Target, an acyl carrier protein from Actinomycetes: MTGKSIGHDREELIRQRVADIWREVLTVSGDQPDATFFELSGDSVAAVRIVSRIEEDLDVLIDVGDIFEDDPTLASLTDSVLHRTTSPAHG

Starting design, a 91-residue minibinder: SAFREEIREAIRRLRRLIRMLERIIESEIDDEELREAYREFFAGEDFFYLYRRAVEFEDEELDDEEKEDVERFAELFDRFFRKYREWRRRR

In silico complex, binder last:
Amino acid sequence: MTGKSIGHDREELIRQRVADIWREVLTVSGDQPDATFFELSGDSVAAVRIVSRIEEDLDVLIDVGDIFEDDPTLASLTDSVLHRTTSPAHG
Amino acid sequence: SAFREEIREAIRRLRRLIRMLERIIESEIDDEELREAYREFFAGEDFFYLYRRAVEFEDEELDDEEKEDVERFAELFDRFFRKYREWRRRR
């Protein structure tokens, strides 16, 4: 009998939810795992919607400006969200 | 209401930025002008917060004129940022 990690289930929820948000906002209909935000024709409204949906669904704050600076892929955005979930900011 | 007054003030700030962006997009911009414009948008984190709120409230709280201002700014900002990204890639 092994101990179950609650963080593991939450990480899988985060990965699924960020992927769903990404696909819906950027209108991804196919499998494009390496495409960046700008390669998928992301714009400022899309960046706002992604950030707003992530905060609403997952309670994680991502700066809109960081989307523009980083030009993330789905994978790199997901890593950023996971990092902020596992290392909450202390003032 | 005080909330609606705050959004209208944010939109007035966007209108001033629209005029600046139109000048920047239409001219051949040297490196210092581009850096100044970039600093205006990204060093002031209040701007992205206010812009995000305006976009989030578009369907609920903004009148038609305010919606047009937000859309106009989004168009100009996206054109500016594409120009800025291309300038950065030359190095």

The target site is mostly helical. Its hydrophobic residues include Phe38, Val45, Val48, Val51, Val64 and Phe68, alongside polar Ser44 and Ser52 and acidic Asp43, Glu55, Glu56, Glu69 and Asp71. The binder meets it with helices 2, 3 and 4.

All structures and outcomes here are computed, so experiments might show something different. Each candidate makes swaps in the baseline, the best binder so far. Residues below belong to the binder unless marked as the target's.

## Candidate 1

Problem: With p.Glu45Tyr, p.Phe77Tyr, p.Asp78Asn and p.Phe81Tyr, would you predict a stronger or weaker binder?

Solution: Weaker in prediction, with no reliable pose. In the baseline, Phe77 and Phe81 of helix 4 both rest against target Phe68, where added hydroxyls may be unwelcome. No single swap can be blamed.

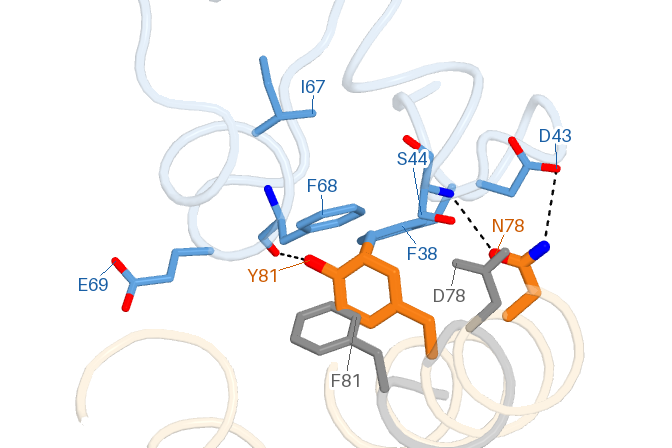
Swaps p.Phe81Tyr and p.Asp78Asn, old side chains gray and new orange, with target Phe38, Asp43, Ser44 and Phe68 in blue. Each close-up shows one of several predicted models, with close polar atoms joined by dashes; the discussion ignores those that don't recur across predictions.

## Candidate 2

Problem: Is the p.Tyr51Gly, p.Ala74Gln, p.Phe77Tyr, p.Arg85Lys variant expected to hold the target as well as before?

Solution: No, its predicted hold is weaker and its placement uncertain. Tyr51 in helix 3 lies against target Ser44 and Val48. Glycine removes that side chain and tends to destabilize helices, though the other swaps may contribute.

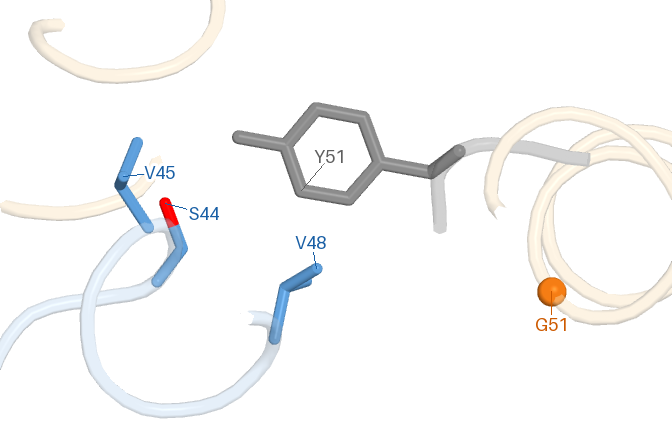
Swap p.Tyr51Gly, overlaid on the earlier pose, with target Ser44, Val45 and Val48.

## Candidate 3

Problem: Will predicted binding be less tight after p.Glu45Asn, p.Arg52Gln, p.Phe81Leu and p.Arg85Gly?

Solution: Yes, less tight, and no dependable complex emerges. Baseline Arg52 and Arg85 form salt bridges with target Glu55 and Asp71, respectively. Losing both positive charges plausibly hurts on this acidic surface.

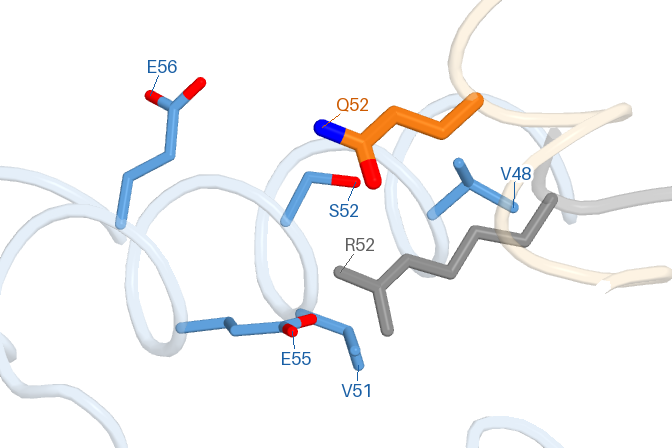
Swap p.Arg52Gln with target Val48, Ser52 and Glu55.

## Candidate 4

Problem: Would you expect p.Phe48Ala, p.Glu56Tyr, p.Phe77Tyr and p.Asp78Asn to give a stronger or weaker binder?

Solution: Weaker, as modelled. Phe48 in helix 3 covers target Val64, which alanine may be too small to reach. Without a trustworthy pose, the cause remains open.

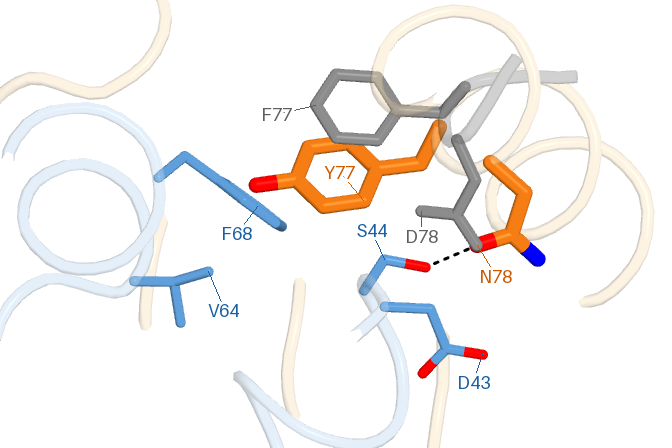
Swaps p.Asp78Asn and p.Phe77Tyr with target Asp43, Ser44 and Phe68.

## Candidate 5

Problem: Does the modelled p.Arg85Ser variant still hold the target as well?

Solution: No, it is predicted to hold less well, with no settled position. Arg85 in helix 4 leans on target Phe38 and pairs with target Asp71. Short, neutral serine probably replaces neither interaction.

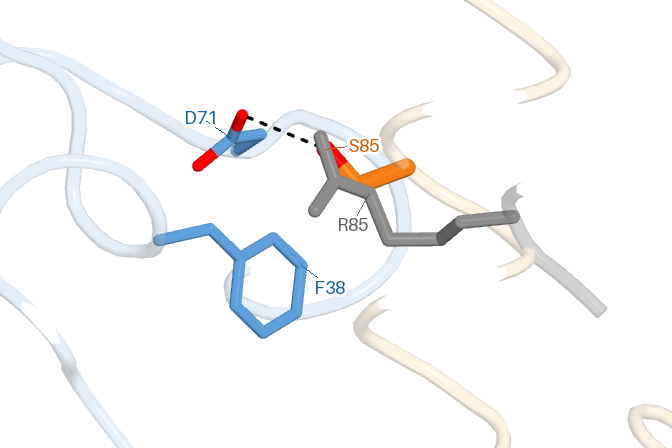
Swap p.Arg85Ser with target Phe38 and Asp71.

## Candidate 6

Problem: Will computed binding be less tight after p.Tyr51Phe and p.Asp64Glu?

Solution: No, it is predicted to be tighter, and both swaps join the baseline. Phe51 keeps its packing against target Ser44 and Val48 while giving up the hydrogen bond to that serine. Position 64 has no lasting contact before or after. A nonpolar ring may suit position 51, but neither swap is tested alone.

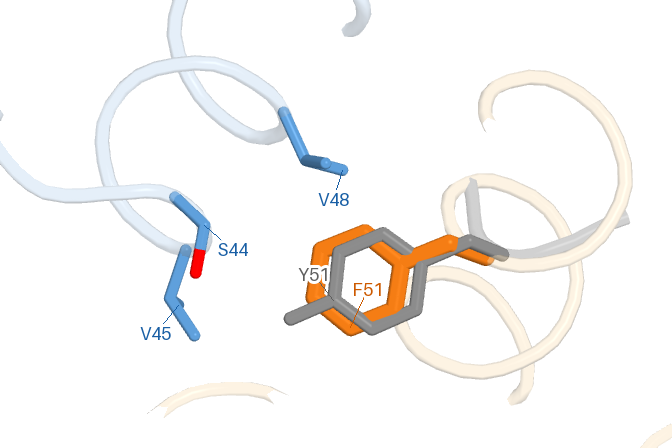
Swap p.Tyr51Phe with target Ser44, Val45 and Val48.

## Candidate 7

Problem: With p.Phe51Tyr and p.Phe81Lys, would you predict a stronger or weaker binder?

Solution: Much weaker in prediction, with no clear docking arrangement. One swap restores the earlier tyrosine. The other puts a charge where Phe81 meets target Phe38 and Phe68, and burying lysine among those rings is probably costly.

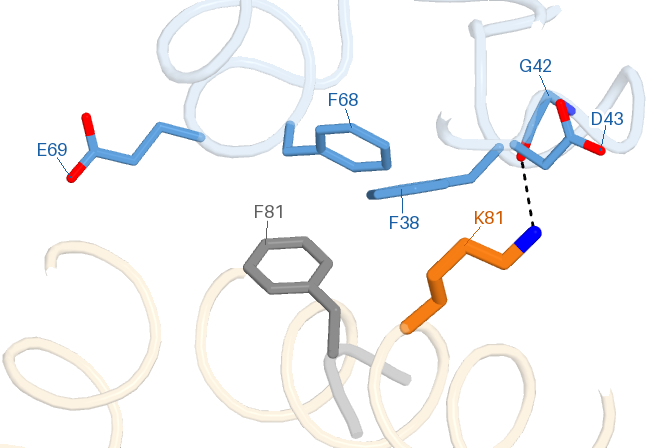
Swap p.Phe81Lys with target Phe38 and Phe68.

## Candidate 8

Problem: Is the p.Arg52Tyr, p.Asp78Leu variant expected to hold on as well as the baseline?

Solution: No, its computed hold is far weaker and its pose unresolved. Tyrosine cannot reproduce Arg52's salt bridge to target Glu55. Leucine removes a negative charge near target Asp43, but its side chain cannot make Asp78's hydrogen bonds to target Ser44. Either lost interaction could matter.

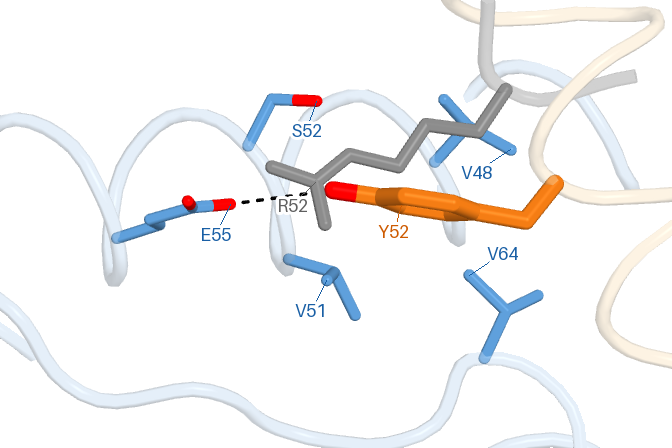
Swap p.Arg52Tyr with target Val48, Ser52 and Glu55.

## Candidate 9

Problem: Will the target be bound less tightly in the model after p.Phe81Leu?

Solution: No, tighter binding is predicted, and Leu81 is carried forward. Phenylalanine contacts target Phe38 and Phe68, whereas leucine here keeps only the latter, so the contacts do not explain the gain. This swap also appears in candidate 3, suggesting that its companions cause that setback.

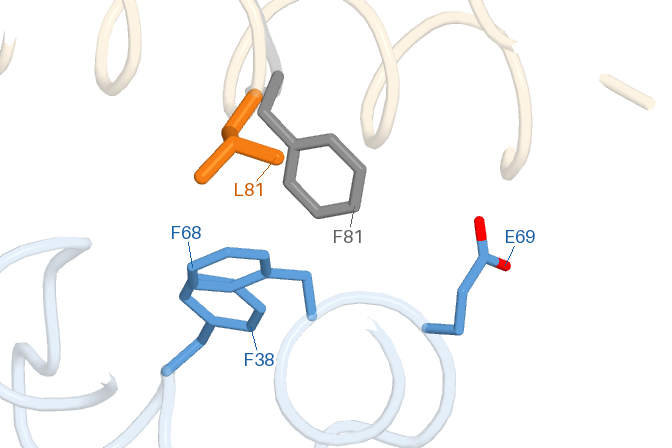
Swap p.Phe81Leu with target Phe38, Phe68 and Glu69.

## Candidate 10

Problem: Would you expect p.Arg85Lys to give a stronger or weaker binder?

Solution: Weaker, as computed. Lysine stays against target Phe38 but loses the salt bridge to target Asp71. Added packing, by Arg52 with target Ser52 and Leu81 with target Phe38, does not compensate. Arginine's reach or flat tip may matter beyond its charge.

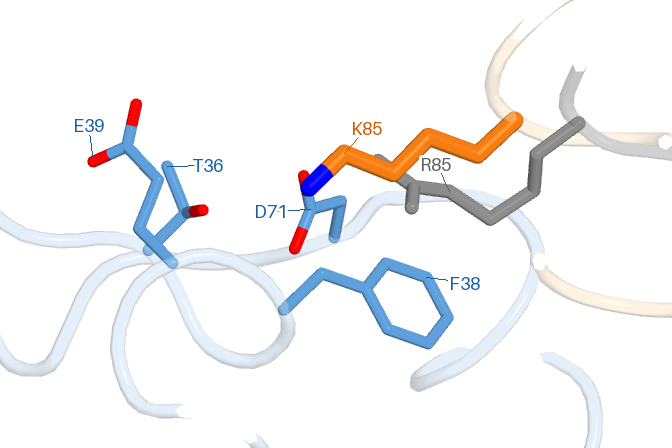
Swap p.Arg85Lys with target Phe38 and Asp71.

## Candidate 11

Problem: Does the modelled p.Arg52Gln, p.Arg85Phe variant hold the target as well as before?

Solution: No, its predicted grip is weaker. Gln52 still touches target Val48 and hydrogen-bonds to target Ser52, and Phe85 still meets target Phe38. The salt bridges to target Glu55 and Asp71 disappear, which points to lost charge pairing.

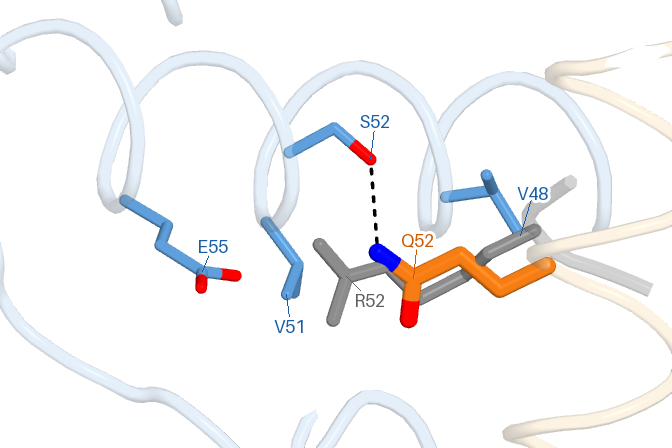
Swap p.Arg52Gln with target Val48, Ser52 and Glu55.

## Candidate 12

Problem: Will predicted binding be less tight after p.Tyr38Trp and p.Arg52Lys?

Solution: No, tighter in the model, and both swaps are kept. Trp38 in helix 2 preserves tyrosine's packing and hydrogen bond with target Glu69. Lys52 retains contact with target Val48 and the bridge to target Glu55, trading a hydrogen bond for packing against target Val51 and Ser52. Either swap may improve the fit, although binder Glu56 now sits near the like-charged target Glu55.

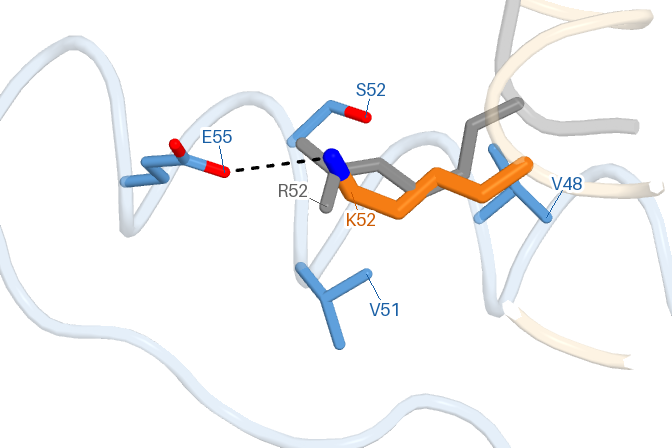
Swap p.Arg52Lys with target Val48, Val51, Ser52 and Glu55.

## Candidate 13

Problem: With p.Phe48Arg, p.Lys52Leu, p.Val55Thr and p.Leu81Ile, would you predict a stronger or weaker binder?

Solution: Far weaker in prediction, with no credible pose. Baseline Phe48 covers target Val64, Gly65 and Phe68, while Val55 meets target Val48. Bringing charged and polar groups to this hydrophobic surface may hurt, as may losing Lys52's salt bridge or reshaping Leu81.

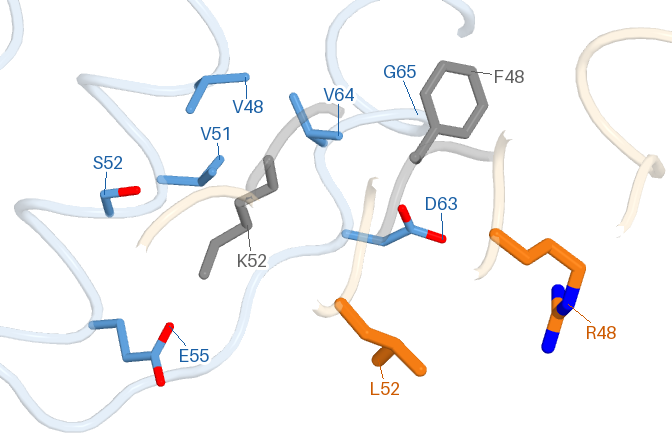
Swaps p.Lys52Leu and p.Phe48Arg, overlaid on the earlier pose, with target Val48, Glu55 and Val64.

## Candidate 14

Problem: Is the p.Phe51Leu, p.Lys52Met, p.Glu56Thr, p.Asp78Asn variant expected to hold on as well as before?

Solution: No, its modelled hold is much weaker, and the binder shifts. Leu51 loses steady contact. Met52 meets target Val45 and Val48 but cannot bridge to target Glu55, and Thr56 leaves target Ser52 for target Arg49. Asn78 keeps the hydrogen bonds to target Ser44. Elsewhere, Val55's packing and Arg85's salt bridge vanish. The losses apparently outweigh new packing by Phe42 and Tyr49.

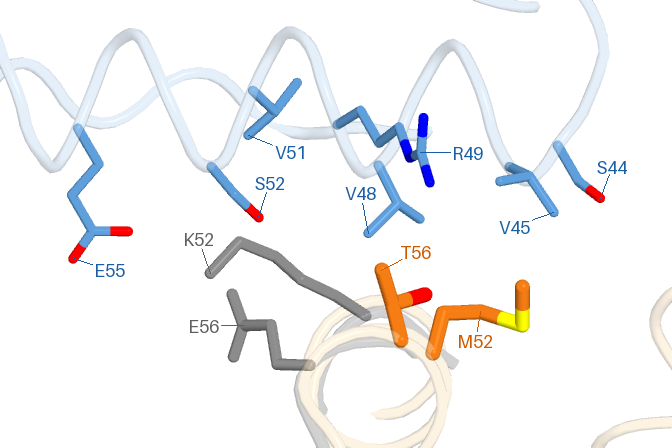
Swaps p.Lys52Met and p.Glu56Thr with target Val45, Val48, Arg49 and Glu55.

## Candidate 15

Problem: Will computed binding be less tight after p.Val55Leu?

Solution: Yes, less tight. The larger side chain in helix 3 reaches target Val45 as well as target Val48. However, Lys52 leaves target Val51, and binder Glu56 loses its hydrogen bond to target Ser52 while moving clear of target Glu55. Leucine may disturb its neighbours' fit.

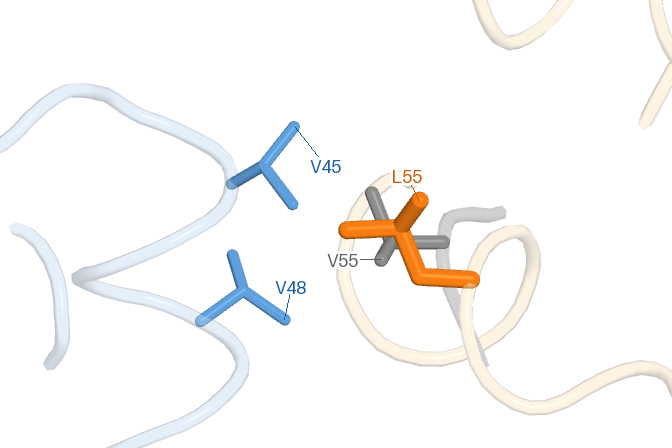
Swap p.Val55Leu with target Val45 and Val48.

## Candidate 16

Problem: Would you expect p.Phe48Tyr, p.Val55Leu, p.Glu56Asp and p.Arg88Lys to give a stronger or weaker binder?

Solution: Stronger, as predicted, and all four enter the baseline. Tyr48 keeps target Val64, exchanges target Gly65 and Phe68 for target Val48 and Val51, and hydrogen-bonds to the backbone of target Ser52. Phe42 covers the vacated surface.

Leu55 again spans target Val45 and Val48, while Asp56 only grazes target Arg49 and no longer sits close to target Glu55. Lys88 keeps the salt bridge to target Glu69 and adds a hydrogen bond to its backbone. Lys52 loses target Val51 and its bridge to target Glu55. Since Leu55 fares worse alone, its effect may depend on its neighbours, or the other swaps may offset it.

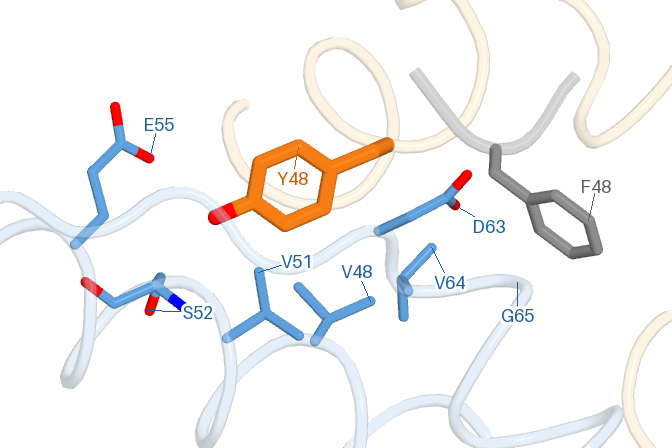
Swap p.Phe48Tyr with target Val48, Val51, Ser52 and Val64.

## Candidate 17

Problem: Does the modelled p.Leu21Ile variant still hold the target as well?

Solution: Yes, about as well in prediction, and the baseline stays. Neither side chain at this helix 1 position makes steady target contact. Tyr48 gains a hydrogen bond to target Glu55 without evident benefit.

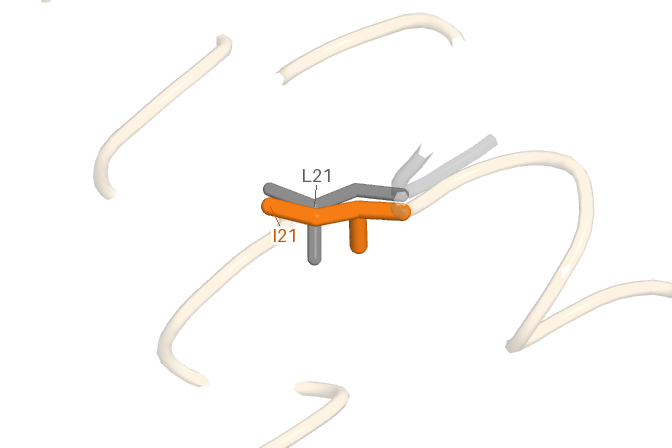
Swap p.Leu21Ile, with no target residue near enough to draw.

## Candidate 18

Problem: Will predicted binding be less tight after p.Phe47His, p.Phe77Asn, p.Asp78Arg and p.Tyr84Asn?

Solution: Yes, far less tight, and the model cannot place the binder reliably. In the baseline, Phe47 touches target Val64 and Phe77 meets target Ser44 and Phe68. Asp78 and Tyr84 hydrogen-bond to target Ser44 and Glu69, respectively. Smaller polar replacements for the rings, plus a charge reversal, probably disrupt several contacts together.

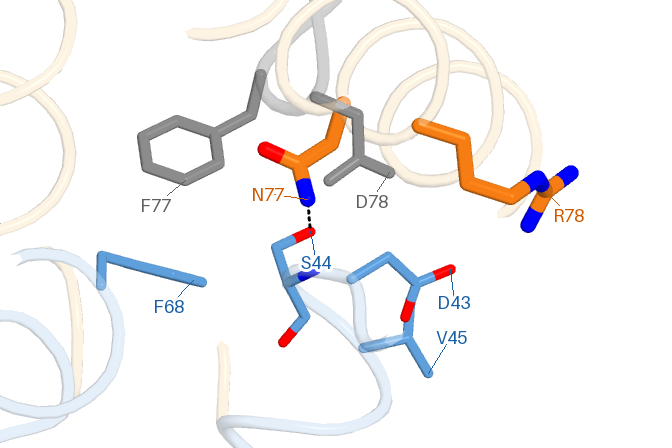
Swaps p.Phe77Asn and p.Asp78Arg with target Asp43, Ser44 and Phe68.

## Candidate 19

Problem: With p.Leu21Ile and p.Glu45Arg, would you predict a stronger or weaker binder?

Solution: Weaker, as computed. Glu45 in helix 3 has no stable contact, whereas Arg45 pairs with target Glu55, touches target Leu61 and hydrogen-bonds to the backbone of target Ile62. Ile21 is roughly neutral alone, making Arg45 the likelier cause, but its new contacts do not explain the decline.

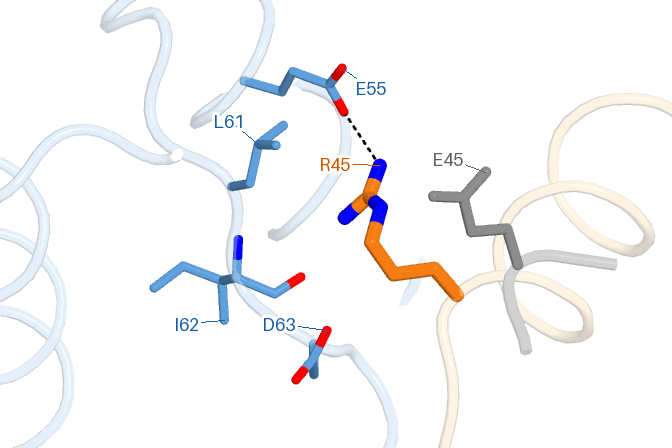
Swap p.Glu45Arg with target Glu55, Leu61 and Ile62.

## The final design

Candidate 16 is the overall best: SAFREEIREAIRRLRRLIRMLERIIESEIDDEELREAWREFFAGEDFYYLFKRALDFEDEELDEEEKEDVERFAELFDRFLRKYREWKRRR

It is predicted to bind far better than the start, through a confidently modelled interface. It carries p.Tyr38Trp, p.Phe48Tyr, p.Tyr51Phe, p.Arg52Lys, p.Val55Leu, p.Glu56Asp, p.Asp64Glu, p.Phe81Leu and p.Arg88Lys.

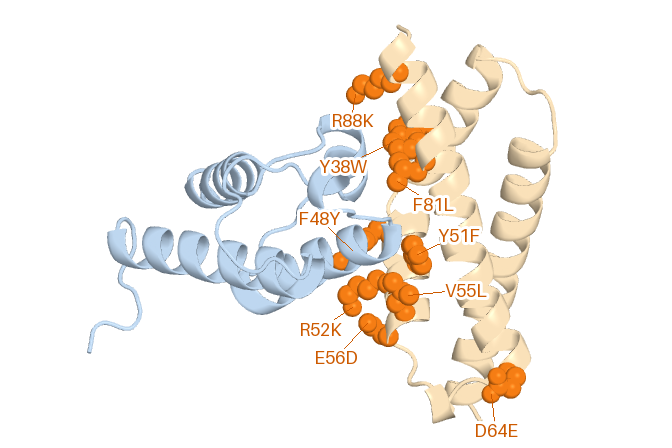
The final complex, target pale blue and binder pale orange, with side chains changed from the start as orange spheres.

The predictions favor a hydrophobic, largely aromatic binding face. Phe42, Phe47 and Tyr48 cover target Val64; Tyr48, Phe51 and Leu55 surround target Val48; and Trp38, Phe42, Phe77 and Leu81 meet target Phe68.

Polar contacts complete the favored design. Asp78 hydrogen-bonds to target Ser44, while Trp38, Tyr84 and Lys88 engage target Glu69. Position 52 appears to prefer a positive charge, with lysine finally pairing with target Glu56. Position 85 favors arginine against target Phe38, although its bridge to target Asp71 is absent from the final model.

The predictions argue against serine or lysine at 85 and against enlarging Val55 to leucine alone. With less certainty, since these swaps come in groups, they also discourage charges at 48 or 81, neutral residues at 52, arginine at 45, and removing the interface rings at 47, 48, 51, 77 or 84.